# Side-chain swaps in an antibody Fv against a heavy metal transporter

The target is a heavy metal transporter from Betaproteobacteria, possibly a single domain of it.

Target sequence: MHEFNVPHMTCGGCASRIQAALKRVDPDSTVVVNIPGRQVQVTSRVDRQTLSQAMADAGYAPAA

Starting Fv, with heavy chain (HC) and light chain (LC) each numbered sequentially: VH: EVQLVESGGGLVQPGGSLRLSCATSGYLSDIDELHWMRQAPGKGLEWVAGIAVGDESTSYADSVKGRFTISVDKSKNTLYLQMNSLRAEDTAVYYCARVDFEPTEDGIKISEVWGQGTLVTVSS VL: DIQMTQSPSSLSASVGDRVTITCRASQDIISLLNWYQQKPGKAPKLLIYYADTLQSGVPSRFSGSGSGTDYTLTISSLQPEDFATYYCQQTKSYPLTFGAGTKVEIK

Backbone model:
């Protein structure tokens, strides 16, 4: 389980694009979002840095 | 039952203005996104403009930037499209659509509802 | 802007036929693709989002597949109510863009 703060996830459409970027990296991942809290929880075999980079590449860089 | 009802279409001369309305059957504060699409007679679909209701951020197709303005009035539960400097190529049926994103344990579920359309004719 | 190339522009088919419609994006859209059905005089109806997820109430004979730039809508056994025009739409980036449509006609 990885938890990320994603400041630019301000709407449902943003969350949808974040989910698509993460699912591209690991189609078997589980992605749960809290849009008001700007939080993304990812259960995946893929390491945190790779998941973080996927979100950043989509325009939604997580906070450090 | 979510319903969207467009109004304000009609005949207008080139260079004229028109404001379209889209009444929603629920509170706008419960809506994630609202969009305008259009379809010229006998042609395909074109996305025109969109607004994220929560922060009111907007986006426009290149063909309408600077001429059209999308907006919401939350007190009236109404979406608007202000169309200025109208051209013959703006002739179309205009649809509003509502898009909601529901986070679930299995991902984000999308629901999308369209109105019935309102005809705008731009002609001399 | 992301261009969507949809093919064929039209097709003729009989009830019971398997129908395949394709859509190609000018760049990777990471499965952010919708399929719509439109009947004459009616608003479009969302059939599929995320390339392969059926909207609630859509019959299981509809399916979507693909990834990257290439996507397919399949109707496994065409029914009389399926004669319509079908559109793909990418939702990855603004402006949102549609394919030109595929008209499915009775043979």
């Amino acid at each position: 389980m990885h938890e990320f703060n994603v400041p630019h996830m301000t709407c449902g459409g943003c969350a949808s694009r974040i989910q698509a970027a993460l699912k591209r990296v690991d189609p078997d991942s589980t992605v749960v979002v809290n849009i008001p809290g700007r939080q993304v929880q990812v259960t995946s075999r893929v390491d945190r840095q790779t998941l973080s980079q996927a979100m950043a590449d989509a325009g939604y860089a997580p906070a450090a | 039952e979510v319903q969207l009802v467009e109004s304000g279409g009609g005949l207008v001369q080139p260079g004229g203005s028109l404001r379209l309305s889209c009444a929603t059957s629920g509170y706008l504060s419960d809506i994630d996104e609202l969009h305008w699409m259009r379809q010229a007679p006998g042609k395909g679909l074109e996305w025109v403009a969109g607004i994220a209701v929560g922060d009111e951020s907007t986006s426009y197709a290149d063909s309408v930037k600077g001429r059209f303005t999308i907006s919401v009035d939350k007190s009236k539960n109404t979406l608007y499209l202000q169309m200025n400097s109208l051209r013959a190529e703006d002739t179309a049926v205009y649809y509003c659509a509502r898009v909601d994103f529901e986070p679930t344990e299995d991902g984000i579920k999308i629901s999308e509802v369209w109105g019935q359309g309102t005809l705008v004719t731009v002609s001399s | 802007d992301i261009q969507m190339t949809q093919s064929p522009s039209s097709l003729s088919a009989s009830v019971g036929d398997r129908v395949t419609i394709t859509c190609r994006a000018s760049q990777d859209i990471i499965s952010l693709l919708n399929w719509y059905q439109q009947k004459p005089g009616k608003a479009p109806k969302l059939l599929i989002y995320y390339a392969d997820t059926l909207q609630s109430g859509v019959p299981s004979r509809f399916s979507g597949s693909g990834s990257g730039t290439d996507y397919t809508l399949t109707i496994s056994s065409l029914q009389p109510e399926d004669f319509a025009t079908y559109y793909c739409q990418q939702t990855k980036s603004y402006p949102l863009t549609f394919g030109a449509g595929t008209k499915v006609e009775i043979k």

All structures and outcomes here are computed predictions rather than measurements, and real binding may differ.

## 1. LC aspartate 28 to glutamate

The first mutant changes LC aspartate 28 to glutamate. It is predicted to bind about as strongly as the starting design, which remains the reference (the best design so far). In CDR-L1, Asp28 forms a salt bridge with Arg24 on a target helix, and Glu28 does the same. The charge pair seems to accommodate an extra methylene without profiting from it.

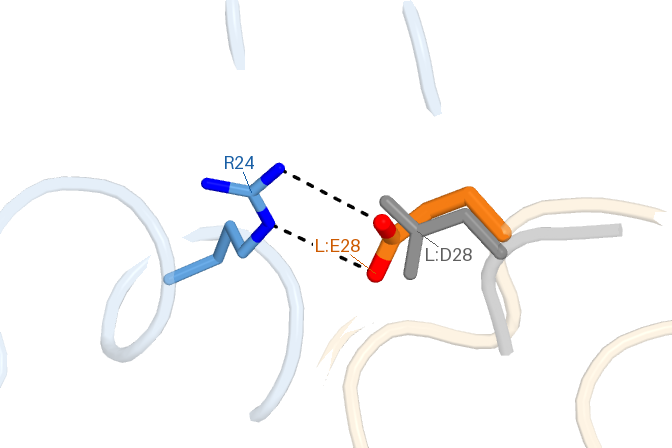
LC aspartate 28 to glutamate beside target Arg24, with the old side chain gray, the new one orange and the target blue. Dashes in these pictures mark polar contacts in a single prediction; the text goes by what most predictions agree on, which may be fewer bonds.

## 2. HC proline 103 to valine

With HC proline 103 swapped to valine, predicted binding appears essentially unaffected. Both residues rest against target Val33, on a strand facing CDR-H3. A compact nonpolar side chain probably suffices here, with or without the proline ring. The reference keeps Pro103.

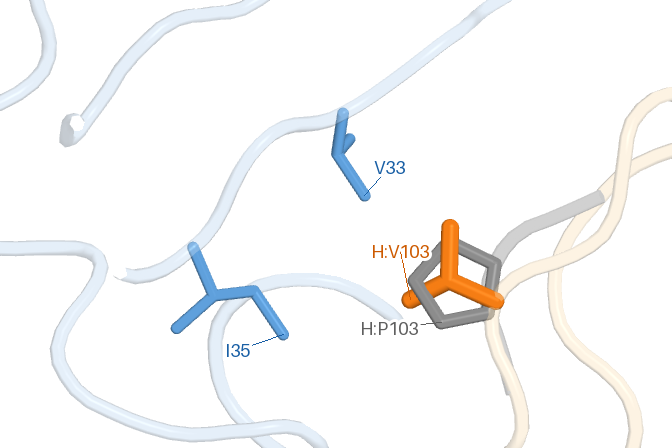
HC proline 103 to valine, with target Val33 and Ile35.

## 3. LC tyrosine 50 to phenylalanine

The LC tyrosine 50 to phenylalanine mutant, set against the reference, is a stronger predicted binder. Tyr50 in CDR-L2 lies against target Ser16 and hydrogen-bonds to it. Phe50 gives up the bond but keeps the packing, and HC Ile108 now also meets Ser16. The hydroxyl may have cost more to strip of water than its bond repaid. This mutant becomes the reference.

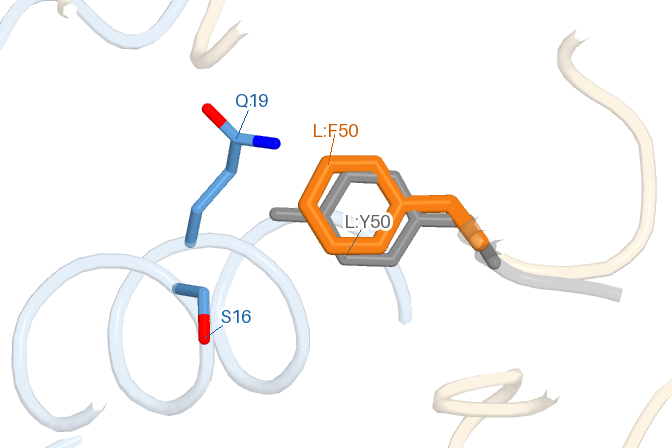
LC tyrosine 50 to phenylalanine, with target Ser16 and Gln19.

## 4. HC serine 29 to phenylalanine

Next is HC serine 29 to phenylalanine. This mutant is expected to bind more strongly than the reference. Neither residue makes lasting contact with the target, but their CDR-H1 neighbours now do. HC Ile31 gains a backbone-to-backbone hydrogen bond with target Gly12 and packs against target Ile35, while HC Glu33 bonds to the backbone of target Gly13. HC Phe101 and HC Ile108 lose their contact with target Ser16.

The ring plausibly acts indirectly, by reshaping the loop or shifting how the Fv sits. The swap joins LC Phe50 in the new reference.

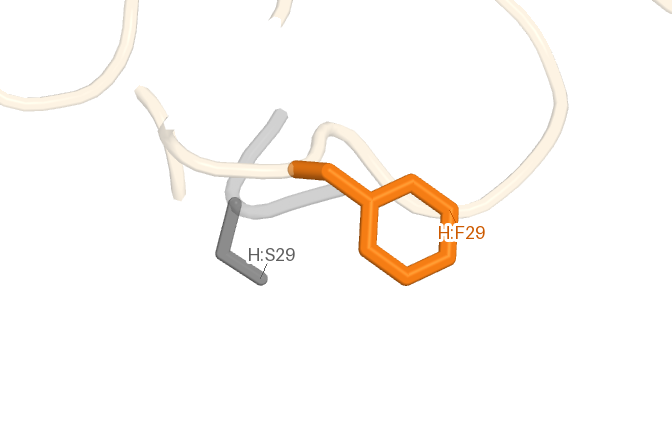
HC serine 29 to phenylalanine, with the old binder overlaid on the new pose and no target residue near enough to draw.

## 5. HC isoleucine 108 to threonine

In the presence of the HC isoleucine 108 to threonine swap, modelled binding appears greatly diminished. In the reference, this CDR-H3 side chain nestles among target Ala15, Gln19 and Val33, between helix and strand. Thr108 keeps the backbone hydrogen bond to Gln19 and adds a side-chain one, but loses the packing. Neither that bond nor a new contact between HC Glu105 and target Thr30 seems to replace the buried nonpolar surface. Ile108 stays.

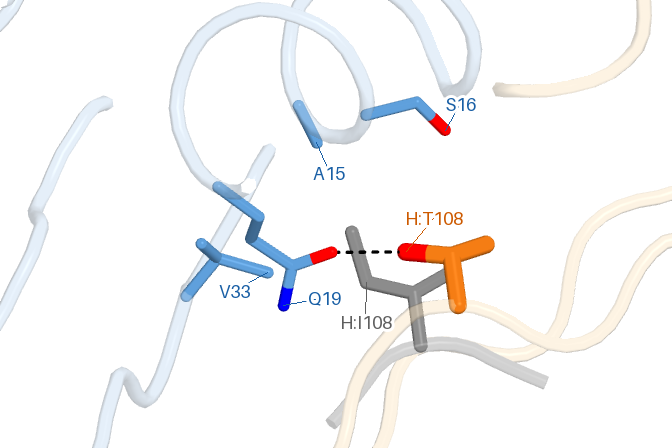
HC isoleucine 108 to threonine, with target Ala15, Ser16, Gln19 and Val33.

## 6. HC isoleucine 108 to serine

Set against the reference, the HC isoleucine 108 to serine mutant is a far weaker predicted binder. Like threonine, serine bonds to target Gln19 through backbone and side chain while giving up isoleucine's packing. HC Glu105 gains a backbone hydrogen bond with target Val31. Both mutants suggest that this spot needs hydrophobic bulk more than a hydroxyl, and the reference is unchanged.

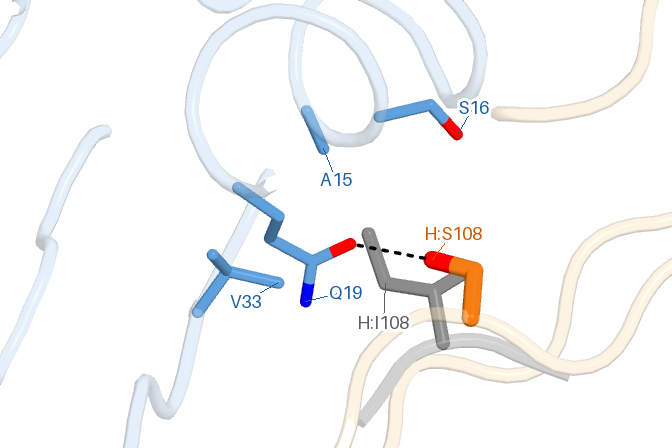
HC isoleucine 108 to serine, with target Ala15, Ser16, Gln19 and Val33.

## 7. HC proline 103 to tryptophan

This mutant takes HC proline 103 to tryptophan. It is predicted to bind more weakly than the reference. Trp103 retains proline's contact with target Val33 and extends to target Ile35, but HC Ile108 loses its own hold on Val33. Given the earlier tolerance of valine, size is the likely problem: the indole may crowd an important neighbour. The swap is dropped.

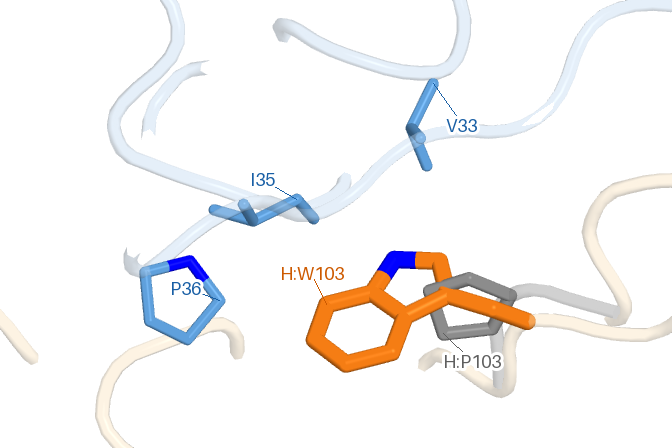
HC proline 103 to tryptophan, with target Val33, Ile35 and Pro36.

## 8. HC glutamate 33 to asparagine

With HC glutamate 33 swapped to asparagine, computed binding appears sharply diminished. Glu33 hydrogen-bonds to the backbone of target Gly13, whereas the shorter, neutral Asn33 only grazes target Cys11 and Gly13. Gly13 lies near the start of a helix, where free backbone NH groups typically welcome a carboxylate, so both reach and charge may matter. A new backbone bond between HC Gly107 and target Val31 does not compensate. Glu33 stays.

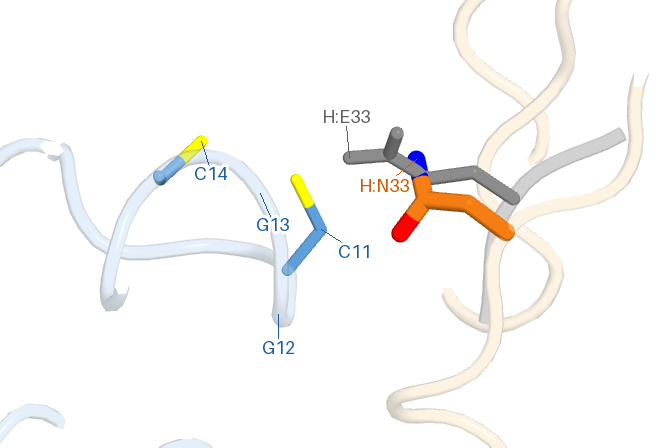
HC glutamate 33 to asparagine, with target Cys11, Gly12, Gly13 and Cys14.

## 9. LC serine 93 to glycine

The LC serine 93 to glycine mutant is predicted to be roughly equivalent to the reference. Neither residue at this CDR-L3 position engages the target consistently. Neighbouring LC Tyr94 gains a hydrogen bond to target Arg17, perhaps through added loop freedom, but with no evident benefit. Ser93 is retained.

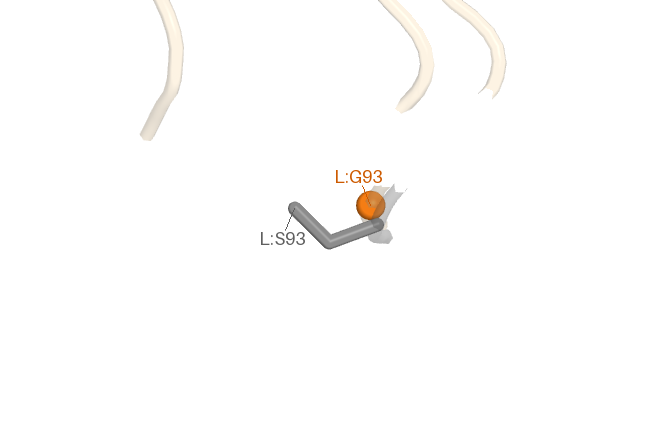
LC serine 93 to glycine, with no target residue near enough to draw.

## 10. HC phenylalanine 101 to leucine

Here the swap is HC phenylalanine 101 to leucine. The mutant is expected to bind much more weakly than the reference. Phe101 in CDR-H3 covers target Gly12 and Gly13, while Leu101 reaches only Gly12. Glycines leave the helix backbone exposed, and a flat ring probably fits that surface better than a branched chain. LC Leu32 picks up contact with target Ser16, without offsetting the loss. Phe101 stays.

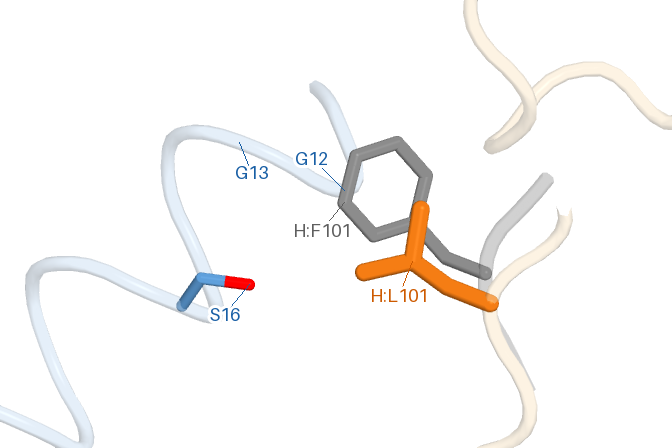
HC phenylalanine 101 to leucine, with target Gly12, Gly13 and Ser16.

## 11. HC threonine 104 to proline

In the presence of the HC threonine 104 to proline swap, predicted binding appears diminished. Thr104 only brushes target Val31 and Val32, and Pro104 has no stable contact. So small a loss hardly explains the outcome; proline may instead constrain the CDR-H3 backbone unfavorably. The swap is not kept.

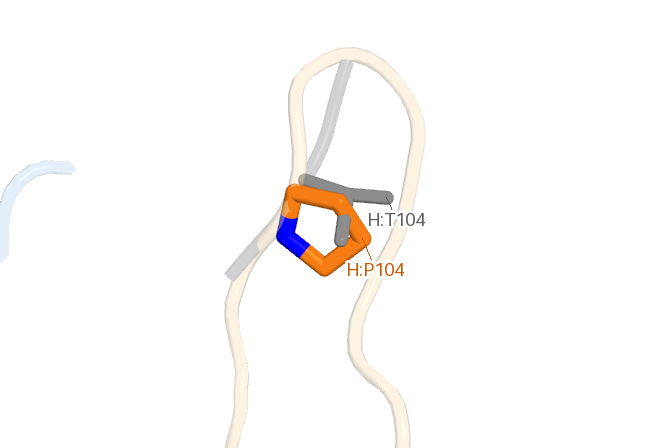
HC threonine 104 to proline, with no target residue in drawing range.

## 12. HC aspartate 55 to glutamate

Compared with the reference, the HC aspartate 55 to glutamate mutant is modelled as a similar binder. Asp55 in CDR-H2 hydrogen-bonds to Thr10 in a target loop. Glu55 preserves the bond and also leans on Thr10, which apparently adds little. The reference stands.

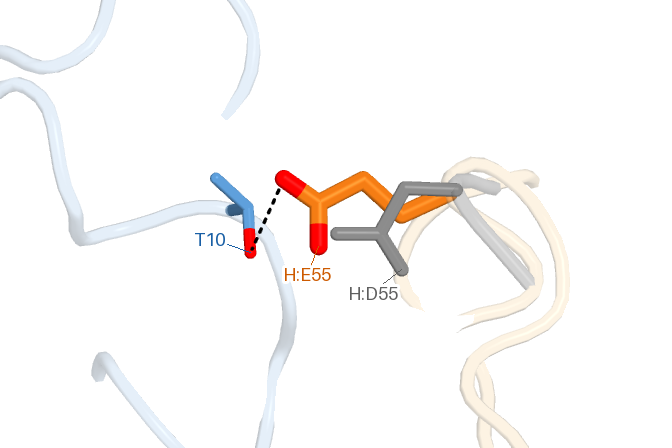
HC aspartate 55 to glutamate, with target Thr10.

## 13. HC threonine 104 to methionine

This mutant changes HC threonine 104 to methionine. It is predicted to bind about as strongly as the reference. Of threonine's faint contacts, Met104 keeps only that with target Val32. HC Asp106 gains a salt bridge to target Lys23, packing against target Thr30 and a bond to the backbone of target Val31, while HC Ile108 stops packing against target Gln19. These changes may cancel out. Thr104 stays.

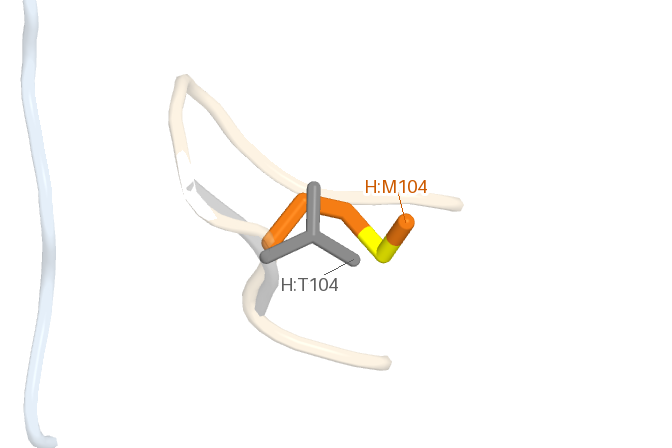
HC threonine 104 to methionine, with no target residue close enough to show.

## 14. HC aspartate 55 to glycine

With HC aspartate 55 swapped to glycine, modelled binding appears largely unaffected. The hydrogen bond to target Thr10 disappears, and Gly55 forms no steady contact in its place. Since neither extending nor removing the side chain matters much, this contact is probably dispensable. The reference keeps Asp55.

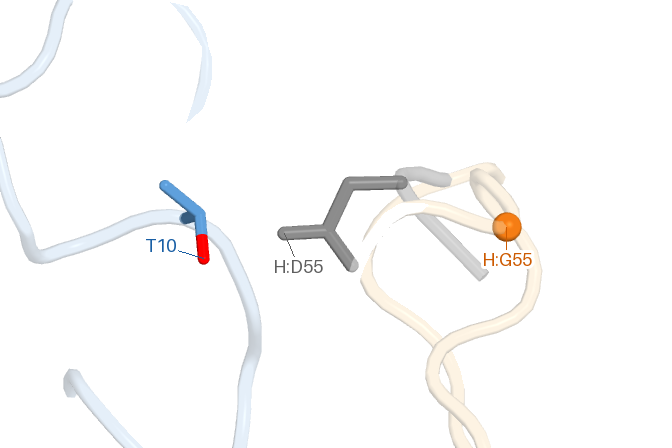
HC aspartate 55 to glycine, with target Thr10.

## 15. HC aspartate 30 to asparagine

The HC aspartate 30 to asparagine mutant, set against the reference, is a comparable predicted binder. Both residues merely skim target Thr10 from CDR-H1, suggesting that the negative charge does little here. The swap is not carried forward.

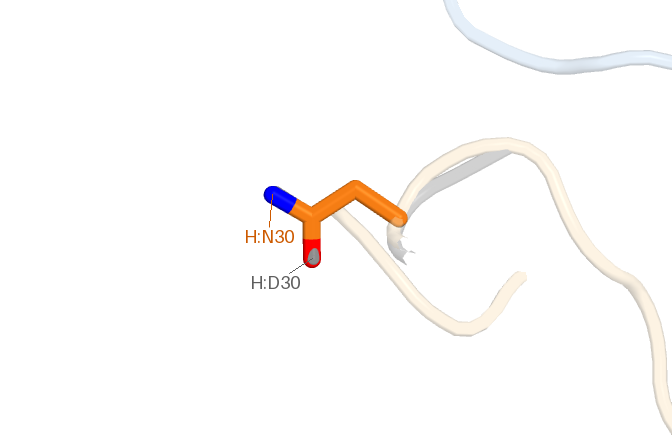
HC aspartate 30 to asparagine, with target Thr10.

## 16. HC aspartate 30 to glutamate

The swap here is HC aspartate 30 to glutamate. This mutant is expected to bind about as strongly as the reference. The longer side chain trades a glancing contact with target Thr10 for a salt bridge with target Arg38. Competition from water and the cost of ordering flexible side chains may absorb the gain. Asp30 stays.

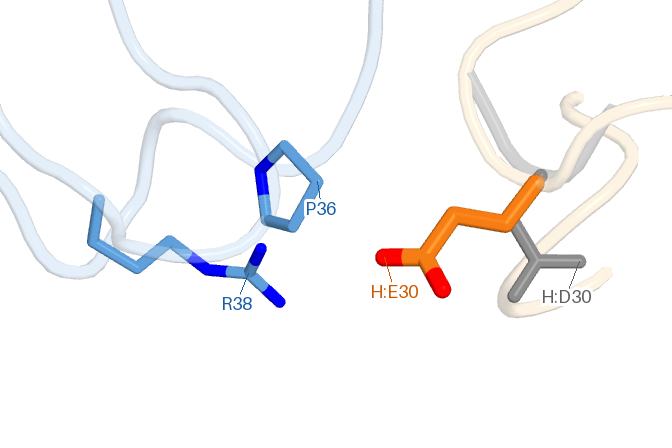
HC aspartate 30 to glutamate, with target Pro36 and Arg38.

## The final design and what the target wants

The best design is mutant 4, which combines LC tyrosine 50 to phenylalanine with HC serine 29 to phenylalanine. It is predicted to bind far better than the starting Fv, and its interface is modelled with confidence.

Final sequence: VH: EVQLVESGGGLVQPGGSLRLSCATSGYLFDIDELHWMRQAPGKGLEWVAGIAVGDESTSYADSVKGRFTISVDKSKNTLYLQMNSLRAEDTAVYYCARVDFEPTEDGIKISEVWGQGTLVTVSS VL: DIQMTQSPSSLSASVGDRVTITCRASQDIISLLNWYQQKPGKAPKLLIYFADTLQSGVPSRFSGSGSGTDYTLTISSLQPEDFATYYCQQTKSYPLTFGAGTKVEIK

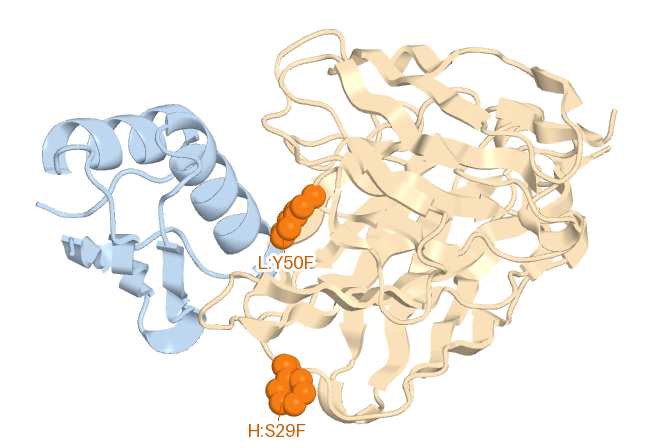
The final complex, with the target pale blue, the binder pale orange and the swapped side chains, LC Phe50 and HC Phe29, as orange spheres.

The predictions favor an interface carried by three HC side chains. Position 108 needs hydrophobic bulk, as isoleucine provides, among target Ala15, Gln19 and Val33. Position 101 prefers an aromatic ring over target Gly12 and Gly13, and position 33 a glutamate that reaches the Gly13 backbone. HC 103 is best kept compact and nonpolar against target Val33. Phenylalanine is favored at LC 50, against target Ser16, and at HC 29, where it seems to help CDR-H1 engage indirectly.

Further along the target helix, LC 28 accepts either acidic residue opposite Arg24. LC Ile30 and Leu32 supply nonpolar packing, and the backbones of LC Thr91 and Lys92 bond to target Arg17, though no mutant tests these four positions.

The predictions disfavor small polar residues at HC 108, leucine at HC 101, asparagine at HC 33, tryptophan at HC 103 and proline at HC 104. Extra hydrogen bonds and salt bridges around the rim bring no clear predicted gain, so preserving the close fit at the centre comes first.